# Redesigning a nanobody against a stress-response A/B barrel protein

The surface this nanobody covers centers on the target's C-terminal β-strand and the loop leading into it, a stretch that mixes hydrophobic and charged side chains. The target is a bacterial stress-response A/B barrel domain-containing protein. All structures and binding outcomes here are computed, with no measurements behind them.

Target sequence: MFIHNVFFWLKEKDNEEAKQALLAGLKTLEGIESIQTVYIGTAAATRRPVIDATYDFAEILIFEDEAAHDIYQVHELHKKFVETCSHLWEKVLIYDVEA

Starting nanobody: QVQLVESGGGLVQAGDSLRLSCAASGRTSGLATMAWFRQAPGKEREFVAAISLIVGSTYYADSVRGRFTISKDNAKNTVNLRMNSLKSEDTAIYYCAATNIWEAGKVPPEDEWTYWGQGTQVTVSS

The two are predicted to dock like this:
């Protein structure tokens, strides 16, 4: 199982239109059939010194294996998402997990 | 596990051009940014150039802007540094580095670069 975790920081954190645009873009990725499970969310309310709650959106994609992830990475929906939404974020952080 | 291997270093004359390549292998899907750093003898390692693997944007140190060009080949997981108009001050070991962080308009701090190559020597004689 390959888990692709992506955390996004918006350029304009108080811009509701930007939030909705990124969320809508992230939801378009659900159409990529090689993805087993999709979770899209925001930072939970938990606060401790070791918790980084500074991101605006998290996207968690579960794949059967890395080959299924590679299909996602070159998919036209993924390319369109980057093309249309990358201007919205100022920072991205990726954690890939193998389970 | 990401492995970075630099190639293309060598001895050249001032004013010459040289092309460095960095090949990334292993679990490269989590990489967001790749960069070149360099270290001259007795000096601190310094940033040279970076490229986003996500959006393709580039960033250069002031000392190399206009002379060096960073580019990527996503199909081969390779990042290249074309170095033109080389000076003796460019003499250094050049290191490829990679991180899972991309930030608009700035380079991640040096301690956020997770993967480093072994380096390739560039020597520019006057």
């Amino acid at each position: 199982m390959f888990i692709h975790n992506v955390f996004f920081w918006l350029k304009e954190k108080d811009n509701e239109e930007a939030k909705q645009a990124l969320l809508a873009g992230l939801k378009t990725l659900e159409g990529i059939e090689s993805i087993q499970t999709v979770y899209i969310g925001t930072a939970a309310a938990t606060r401790r010194p070791v918790i980084d709650a500074t991101y605006d959106f998290a996207e968690i994609l579960i794949f059967e294996d890395e080959a299924a992830h590679d299909i996602y990475q070159v998919h036209e929906l993924h390319k369109k998402f980057v093309e249309t939404c990358s201007h919205l974020w100022e920072k991205v952080l990726i954690y890939d997990v193998e389970a | 596990q990401v492995q970075l291997v630099e190639s293309g270093g060598g001895l050249v004359q001032a004013g010459d051009s040289l092309r460095l390549s960095c090949a990334a292998s292993g679990r490269t899907s989590g990489l967001a940014t790749m960069a070149w750093f360099r270290q001259a003898p007795g000096k601190e390692r310094e940033f040279v150039a970076a490229i986003s693997l996500i959006v393709g944007s580039t960033y250069y140190a002031d000392s190399v802007r206009g002379r060096f060009t960073i580019s990527k080949d996503n199909a081969k997981n390779t990042v290249n540094l074309r170095m033109n108009s080389l000076k003796s001050e460019d003499t250094a070991i050049y290191y490829c580095a990679a991180t899972n962080i991309w930030e608009a308009g700035k380079v991640p701090p040096e301690d956020e670069w997770t993967y480093w190559g072994q380096g390739t020597q560039v020597t520019v004689s006057s």

Numbering runs sequentially along each chain, with no antibody scheme applied.

In the starting model, binder CDR3 (Asn100 to Ala104) lies along target Trp89 to Ile94, forming backbone hydrogen bonds with Ile94, Val92 and Glu90. Binder Ile54, in CDR2, touches target Val92. In CDR1, Ser29 and Gly30 hydrogen-bond to target Asp96, and Arg27 pairs with target Glu98. Each step modifies the best design so far and is compared with it.

## 1. Arg27→Tyr, Ile54→Asp and Asn100→Leu

Under Arg27→Tyr, Ile54→Asp and Asn100→Leu, predicted affinity drops steeply. The variant cannot be placed reliably, so its contacts are unknown. Tyrosine cannot keep the salt bridge to target Glu98, aspartate brings charge to the hydrophobic contact with target Val92, and leucine has no side-chain group to hydrogen-bond with target Ile94. Any of these could be responsible.

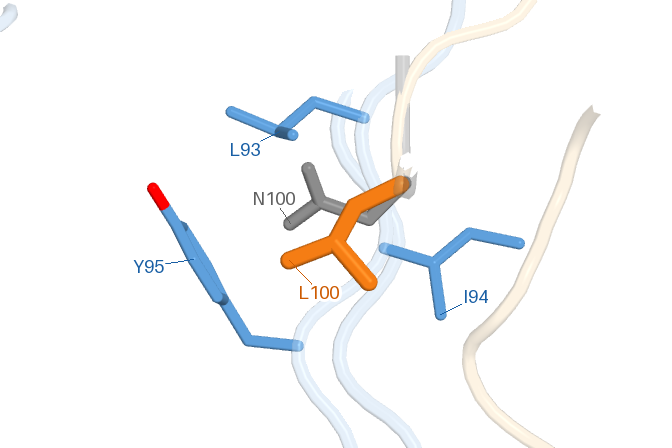
Asn100→Leu beside target Leu93, Ile94 and Tyr95, with the old side chain gray, the new one orange and target residues blue. Here and below, any dashes link polar atoms that lie close in one sampled model; the text counts only contacts that most of the models share.

## 2. Asn100→His

With Asn100→His alone, modelled binding suffers badly, and no dependable pose emerges. Binder Asn100 rests against target Leu93 and hydrogen-bonds to the Ile94 backbone through both its main chain and its side chain. Histidine can also form hydrogen bonds, but its larger ring probably cannot reproduce the amide's geometry.

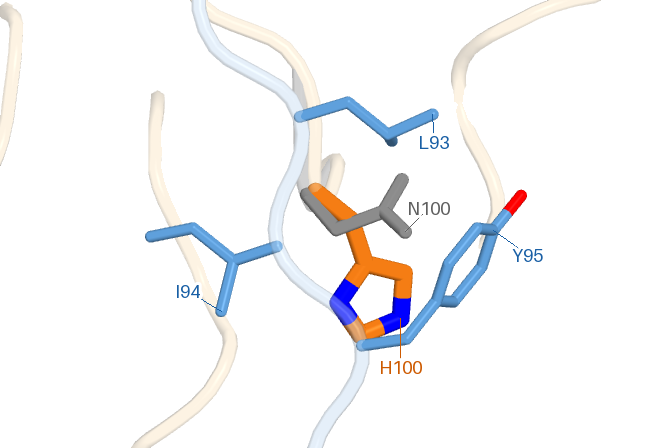
Asn100→His with target Leu93, Ile94 and Tyr95.

## 3. Ser29→Leu

Swapping in leucine for Ser29 is predicted to leave a weaker binder. This CDR1 serine hydrogen-bonds to target Asp96, and the variant's placement is uncertain. A purely hydrophobic side chain likely makes a poor neighbor for that carboxylate.

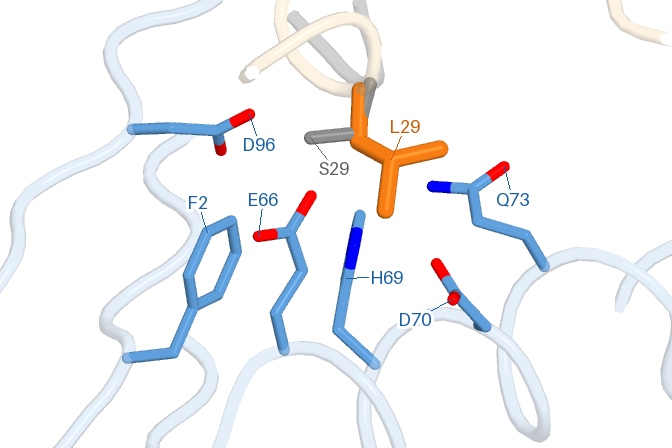
Ser29→Leu among target Phe2, Glu66, His69, Asp70, Gln73 and Asp96.

## 4. Gly30→Ser

For Gly30→Ser, the computed verdict is essentially no effect. The binder keeps its backbone hydrogen bond to target Asp96, and the serine adds contact with Ile94 and Asp96. There seems to be room for a small side chain, but filling it brings no clear gain, so the starting design stays.

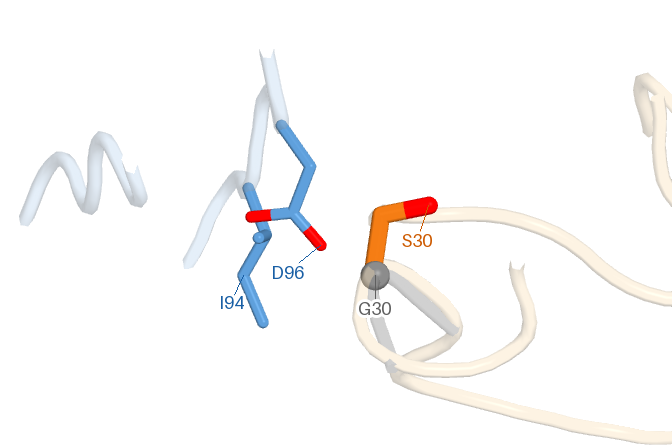
Gly30→Ser next to target Ile94 and Asp96.

## 5. Asn100→Tyr

The binder bearing Asn100→Tyr is predicted to engage the target far less tightly than the best design so far. No trustworthy pose is found. Asparagine sits right against the target backbone at Ile94, where an aromatic ring probably crowds the paired chains while holding its hydroxyl too far out to substitute for the amide.

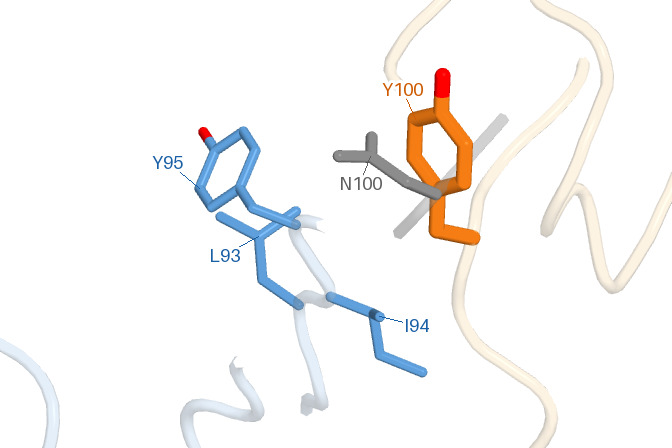
Asn100→Tyr with target Leu93, Ile94 and Tyr95.

## 6. Trp102→Lys

With Trp102→Lys, the binder is expected to bind much less tightly. Binder Trp102 lies against target Trp89 and shares a backbone hydrogen bond with Val92, whereas the variant has no convincing placement. Lysine could in principle keep the backbone bond, so the likelier problem is trading a broad aromatic face for a flexible, charged chain.

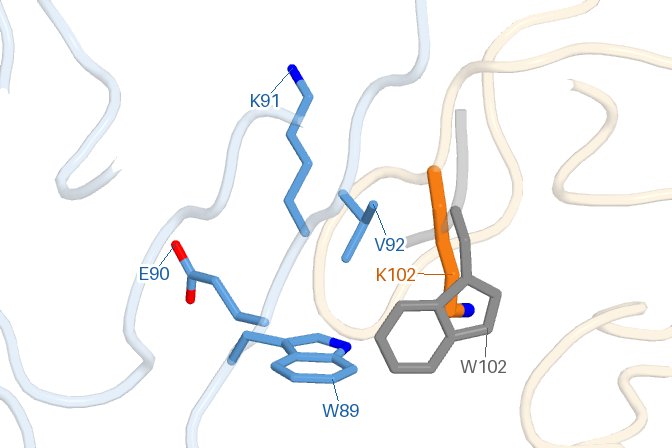
Trp102→Lys, overlaid on the earlier design's pose, with target Trp89, Glu90, Lys91 and Val92.

## 7. Ile54→Val

Under Ile54→Val, predicted affinity goes down, and the pose becomes uncertain. Valine is just as β-branched but one carbon smaller, which suggests that CDR2 needs the longer side chain to reach target Val92 well.

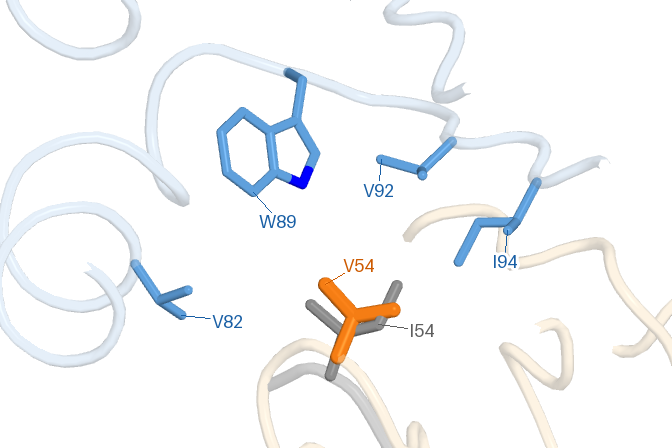
Ile54→Val near target Val82, Trp89, Val92 and Ile94.

## 8. Ile101→Thr

Modelled binding also suffers with Ile101→Thr, which yields no reliable complex. Binder Ile101 covers target Leu93 and Lys91, whose side chain is hydrocarbon up to its charged tip. Threonine is smaller and more polar, so it presumably covers that surface less well.

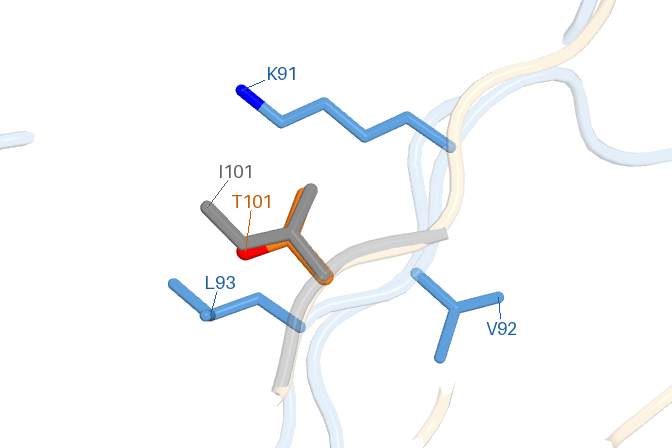
Ile101→Thr over target Lys91, Val92 and Leu93.

## 9. Glu103→Gly

Putting glycine in place of Glu103 is predicted to make a much weaker binder, with no well-defined pose. The glutamate both lies against target Lys91 and forms a salt bridge with it. Glycine can do neither and may also loosen CDR3, so this step cannot tell us whether charge, packing or rigidity matters most.

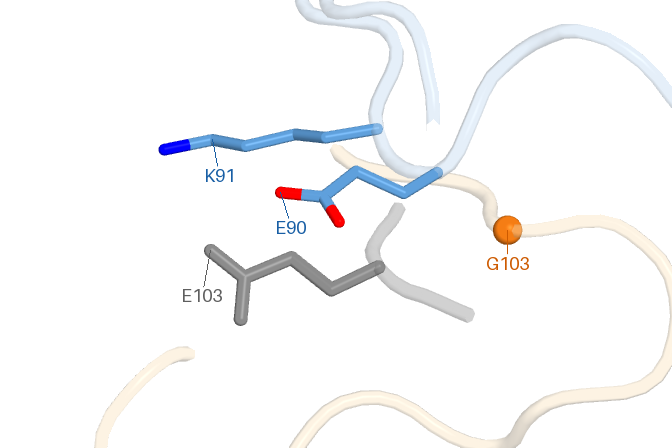
Glu103→Gly beside target Glu90 and Lys91.

## 10. Asn100→Met

Asn100→Met is computed to be strongly unfavorable, again without a credible placement. Methionine is flexible and might suit target Leu93, but it cannot replace the amide's hydrogen bond to the Ile94 backbone. Taken with histidine and tyrosine, this points to a need for asparagine's particular size and bonding geometry.

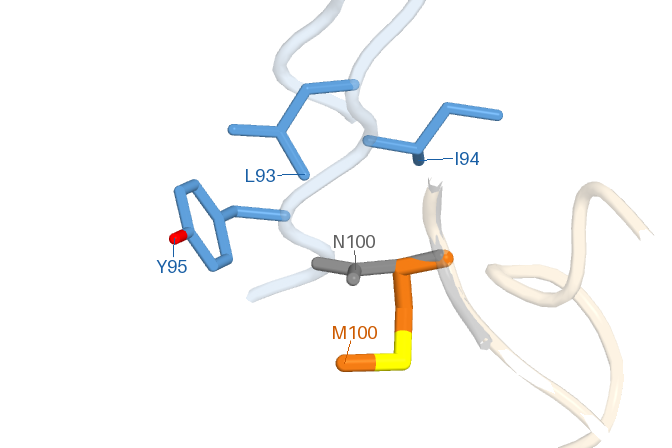
Asn100→Met with target Leu93, Ile94 and Tyr95.

## 11. Ile54→Asp, Asn100→Phe and Ala104→Arg

The binder carrying Ile54→Asp, Asn100→Phe and Ala104→Arg is predicted to hold the target far less tightly than the best design so far. Its contacts cannot be established. Binder Ala104 touches target Glu90 and bonds to its backbone, so arginine could offer a complementary charge there. However, the other replacements remove the amide at target Ile94 and the hydrophobic partner of Val92, which leaves the arginine's own effect unknown.

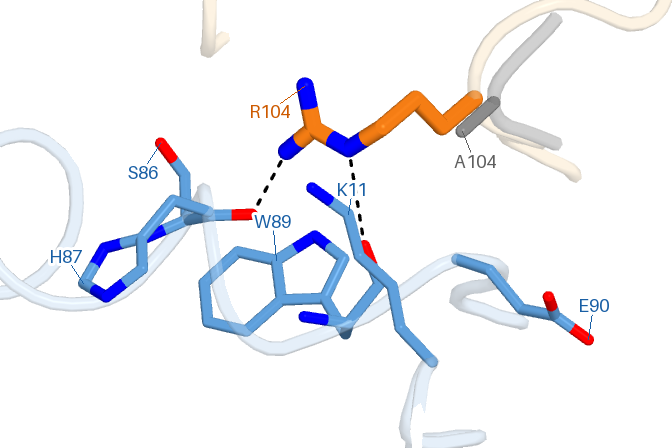
Ala104→Arg near target Lys11, Ser86, His87, Trp89 and Glu90.

## 12. Trp102→Arg

With Trp102→Arg, binding is expected to be much weaker, and the model does not settle on a pose. Arginine can stack against aromatic rings such as target Trp89, yet it fares poorly, as lysine does. This site appears to prefer an uncharged ring to a long cation.

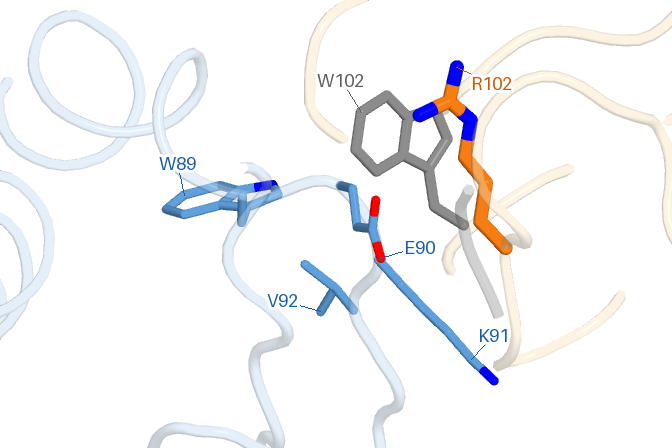
Trp102→Arg, superimposed on the earlier design's pose, with target Trp89, Glu90, Lys91 and Val92.

## 13. Ser29→Arg, Gly30→Ser and Ile54→Leu

Under Ser29→Arg, Gly30→Ser and Ile54→Leu, predicted affinity goes up, and all three are carried forward in the new best design so far.

Binder Arg29 gives up serine's hydrogen bond to target Asp96 and reaches Phe2 and a helix, touching Glu66 and His69 and forming salt bridges with Glu66 and Asp70. A long cation suits that acidic patch in a way leucine cannot. Ser30 makes the same contacts as in step 4, and Leu54 still meets target Val92. Elsewhere, binder Val55 now touches target Trp89 and Trp102 touches Val92, while Glu103 loses its salt bridge to Lys91.

Since Ser30 alone is neutral, Arg29 is a tempting explanation, but its effect cannot be separated from that of Leu54 or the combination.

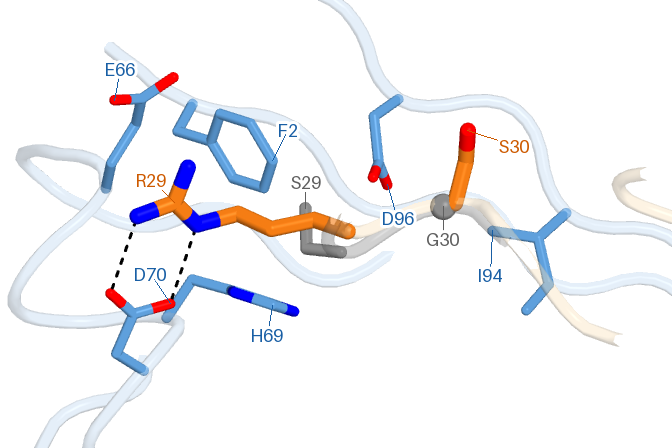
Ser29→Arg and Gly30→Ser with target Phe2, Glu66, His69, Asp70, Ile94 and Asp96.

## 14. Arg29→Asn, Ser30→Gly and Leu54→Ala

With Arg29→Asn, Ser30→Gly and Leu54→Ala, modelled binding suffers heavily and the pose is no longer dependable. Asparagine lacks the charge and reach for target Glu66 and Asp70, glycine has no side chain to meet Ile94, and alanine is probably too short for Val92. The result fits the idea that these contacts matter, without ranking them.

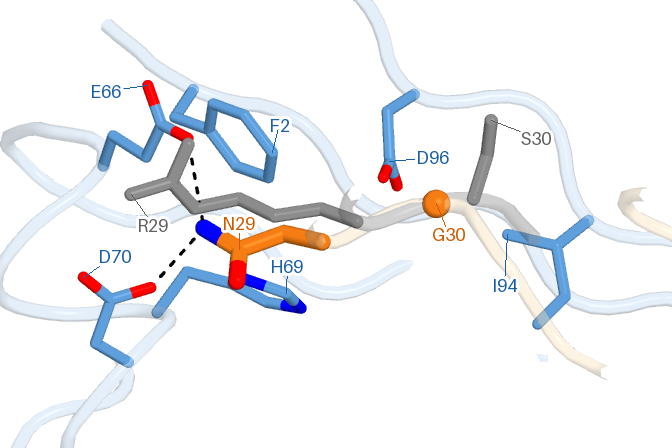
Arg29→Asn and Ser30→Gly with target Phe2, Glu66, His69, Asp70, Ile94 and Asp96.

## 15. Trp102→Tyr

Swapping in tyrosine for Trp102 is predicted to give a stronger binder, and the replacement is kept. Like the tryptophan, Tyr102 lies against target Trp89 and Val92 and bonds to the Val92 backbone. Unlike lysine and arginine, it preserves an aromatic face. The smaller ring may fit more comfortably, but the unchanged contacts do not explain the gain.

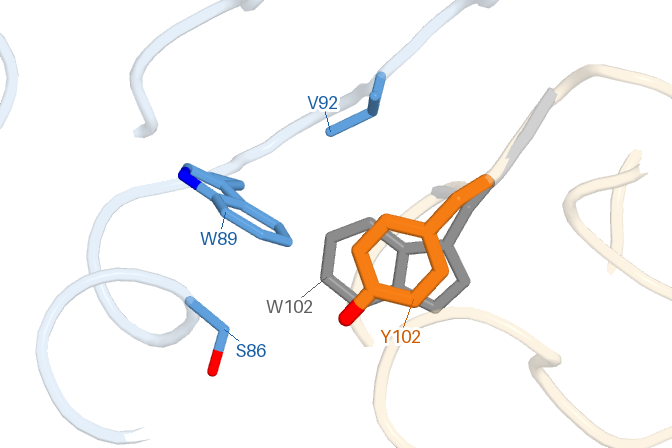
Trp102→Tyr near target Ser86, Trp89 and Val92.

## 16. Ser30→Asn

Ser30→Asn comes out as unfavorable for predicted binding, so serine stays. Asparagine keeps the contacts with target Ile94 and Asp96, including the backbone hydrogen bond. Nearby, binder Arg27 trades a hydrogen bond to the target's Asp96 backbone for a salt bridge with Glu98. The cause is unclear, though a side chain larger than glycine's or serine's may nudge CDR1 out of position.

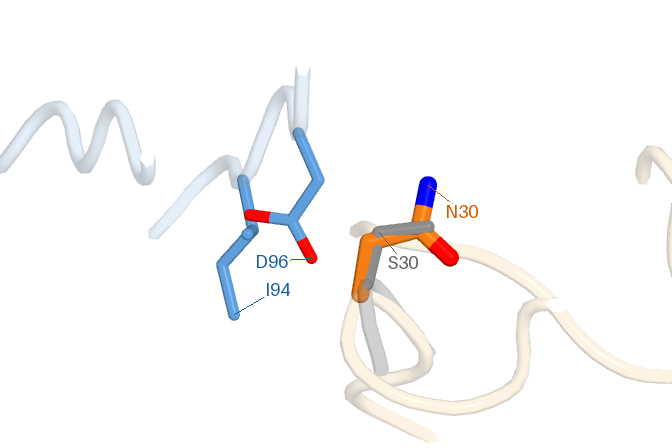
Ser30→Asn next to target Ile94 and Asp96.

## 17. Val55→Leu

The binder bearing Val55→Leu is predicted to engage the target far less tightly than the best design so far. This CDR2 valine touches target Trp89, whereas leucine meets Ser86 instead. Binder Asn100 also loses contact with target Leu93, and Arg27 switches partners as in step 16. The longer side chain seems to miss the aromatic surface and disturb the fit beyond its own loop.

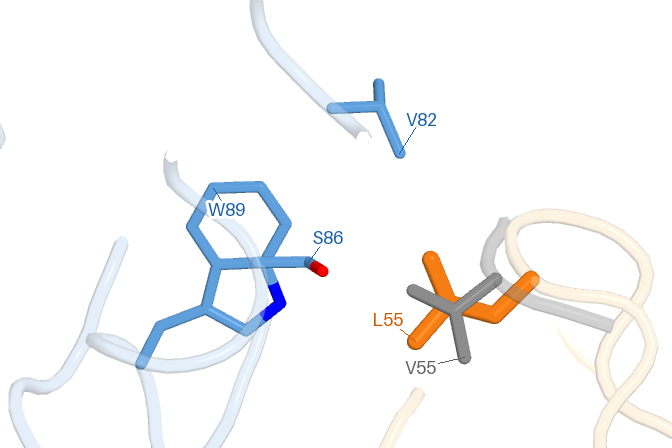
Val55→Leu near target Val82, Ser86 and Trp89.

## 18. Glu103→Tyr

With Glu103→Tyr, the binder is expected to bind more tightly, and the replacement is kept. Glutamate's salt bridge has been absent since step 13, and both side chains simply lie against target Lys91. A ring may cover the lysine's hydrocarbon chain better, though the contacts alone do not show this. Alongside the glycine result, it suggests that a substantial side chain matters more here than a negative charge.

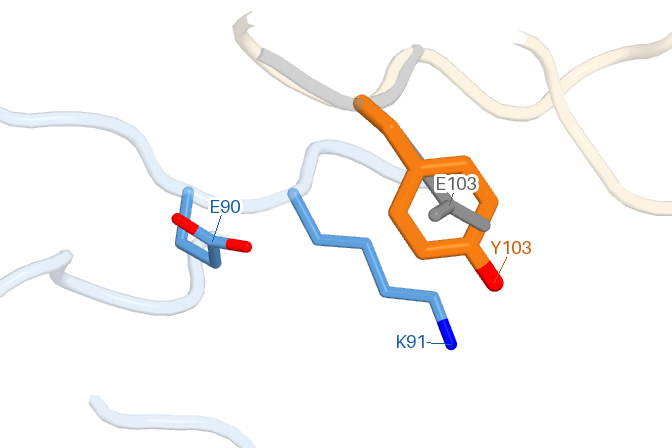
Glu103→Tyr beside target Glu90 and Lys91.

## What this target wants from a binder

The best design overall is the one from step 18, combining Ser29→Arg, Gly30→Ser, Ile54→Leu, Trp102→Tyr and Glu103→Tyr. It is predicted to bind far better than the starting nanobody, and its interface is modelled with confidence.

Final nanobody: QVQLVESGGGLVQAGDSLRLSCAASGRTRSLATMAWFRQAPGKEREFVAAISLLVGSTYYADSVRGRFTISKDNAKNTVNLRMNSLKSEDTAIYYCAATNIYYAGKVPPEDEWTYWGQGTQVTVSS

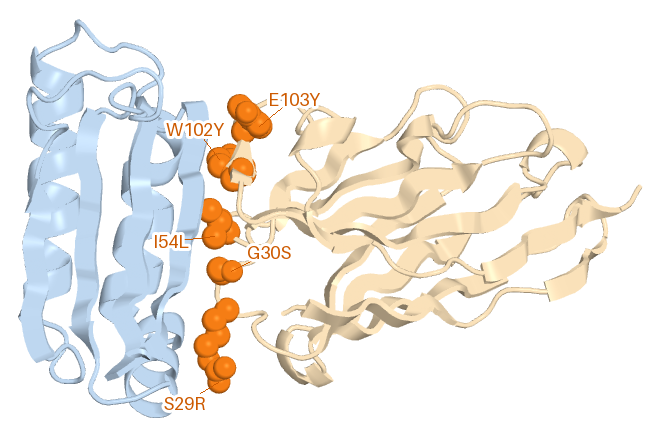
The final complex, with the target pale blue, the binder pale orange and side chains that differ from the start as orange spheres.

The predictions favor a CDR3 that pairs with the target's backbone at Glu90, Val92 and Ile94. Within it, they favor asparagine at binder position 100, hydrophobic isoleucine at 101 over target Lys91 and Leu93, and tyrosines at 102, against Trp89 and Val92, and at 103, against Lys91. Ala104 completes the pairing, though it is never varied alone.

In CDR2, they favor a full-sized aliphatic residue at 54 for target Val92 and a compact valine at 55 for Trp89. In CDR1, they favor a small residue at 30 and, on the evidence of combined replacements only, arginine at 29 facing target Glu66 and Asp70.

The changes they argue against are bulkier or hydrophobic substitutes for binder Asn100, positive charge at 102, glycine at 103, smaller side chains at 54 or 101, larger ones at 30 or 55, and leucine at 29.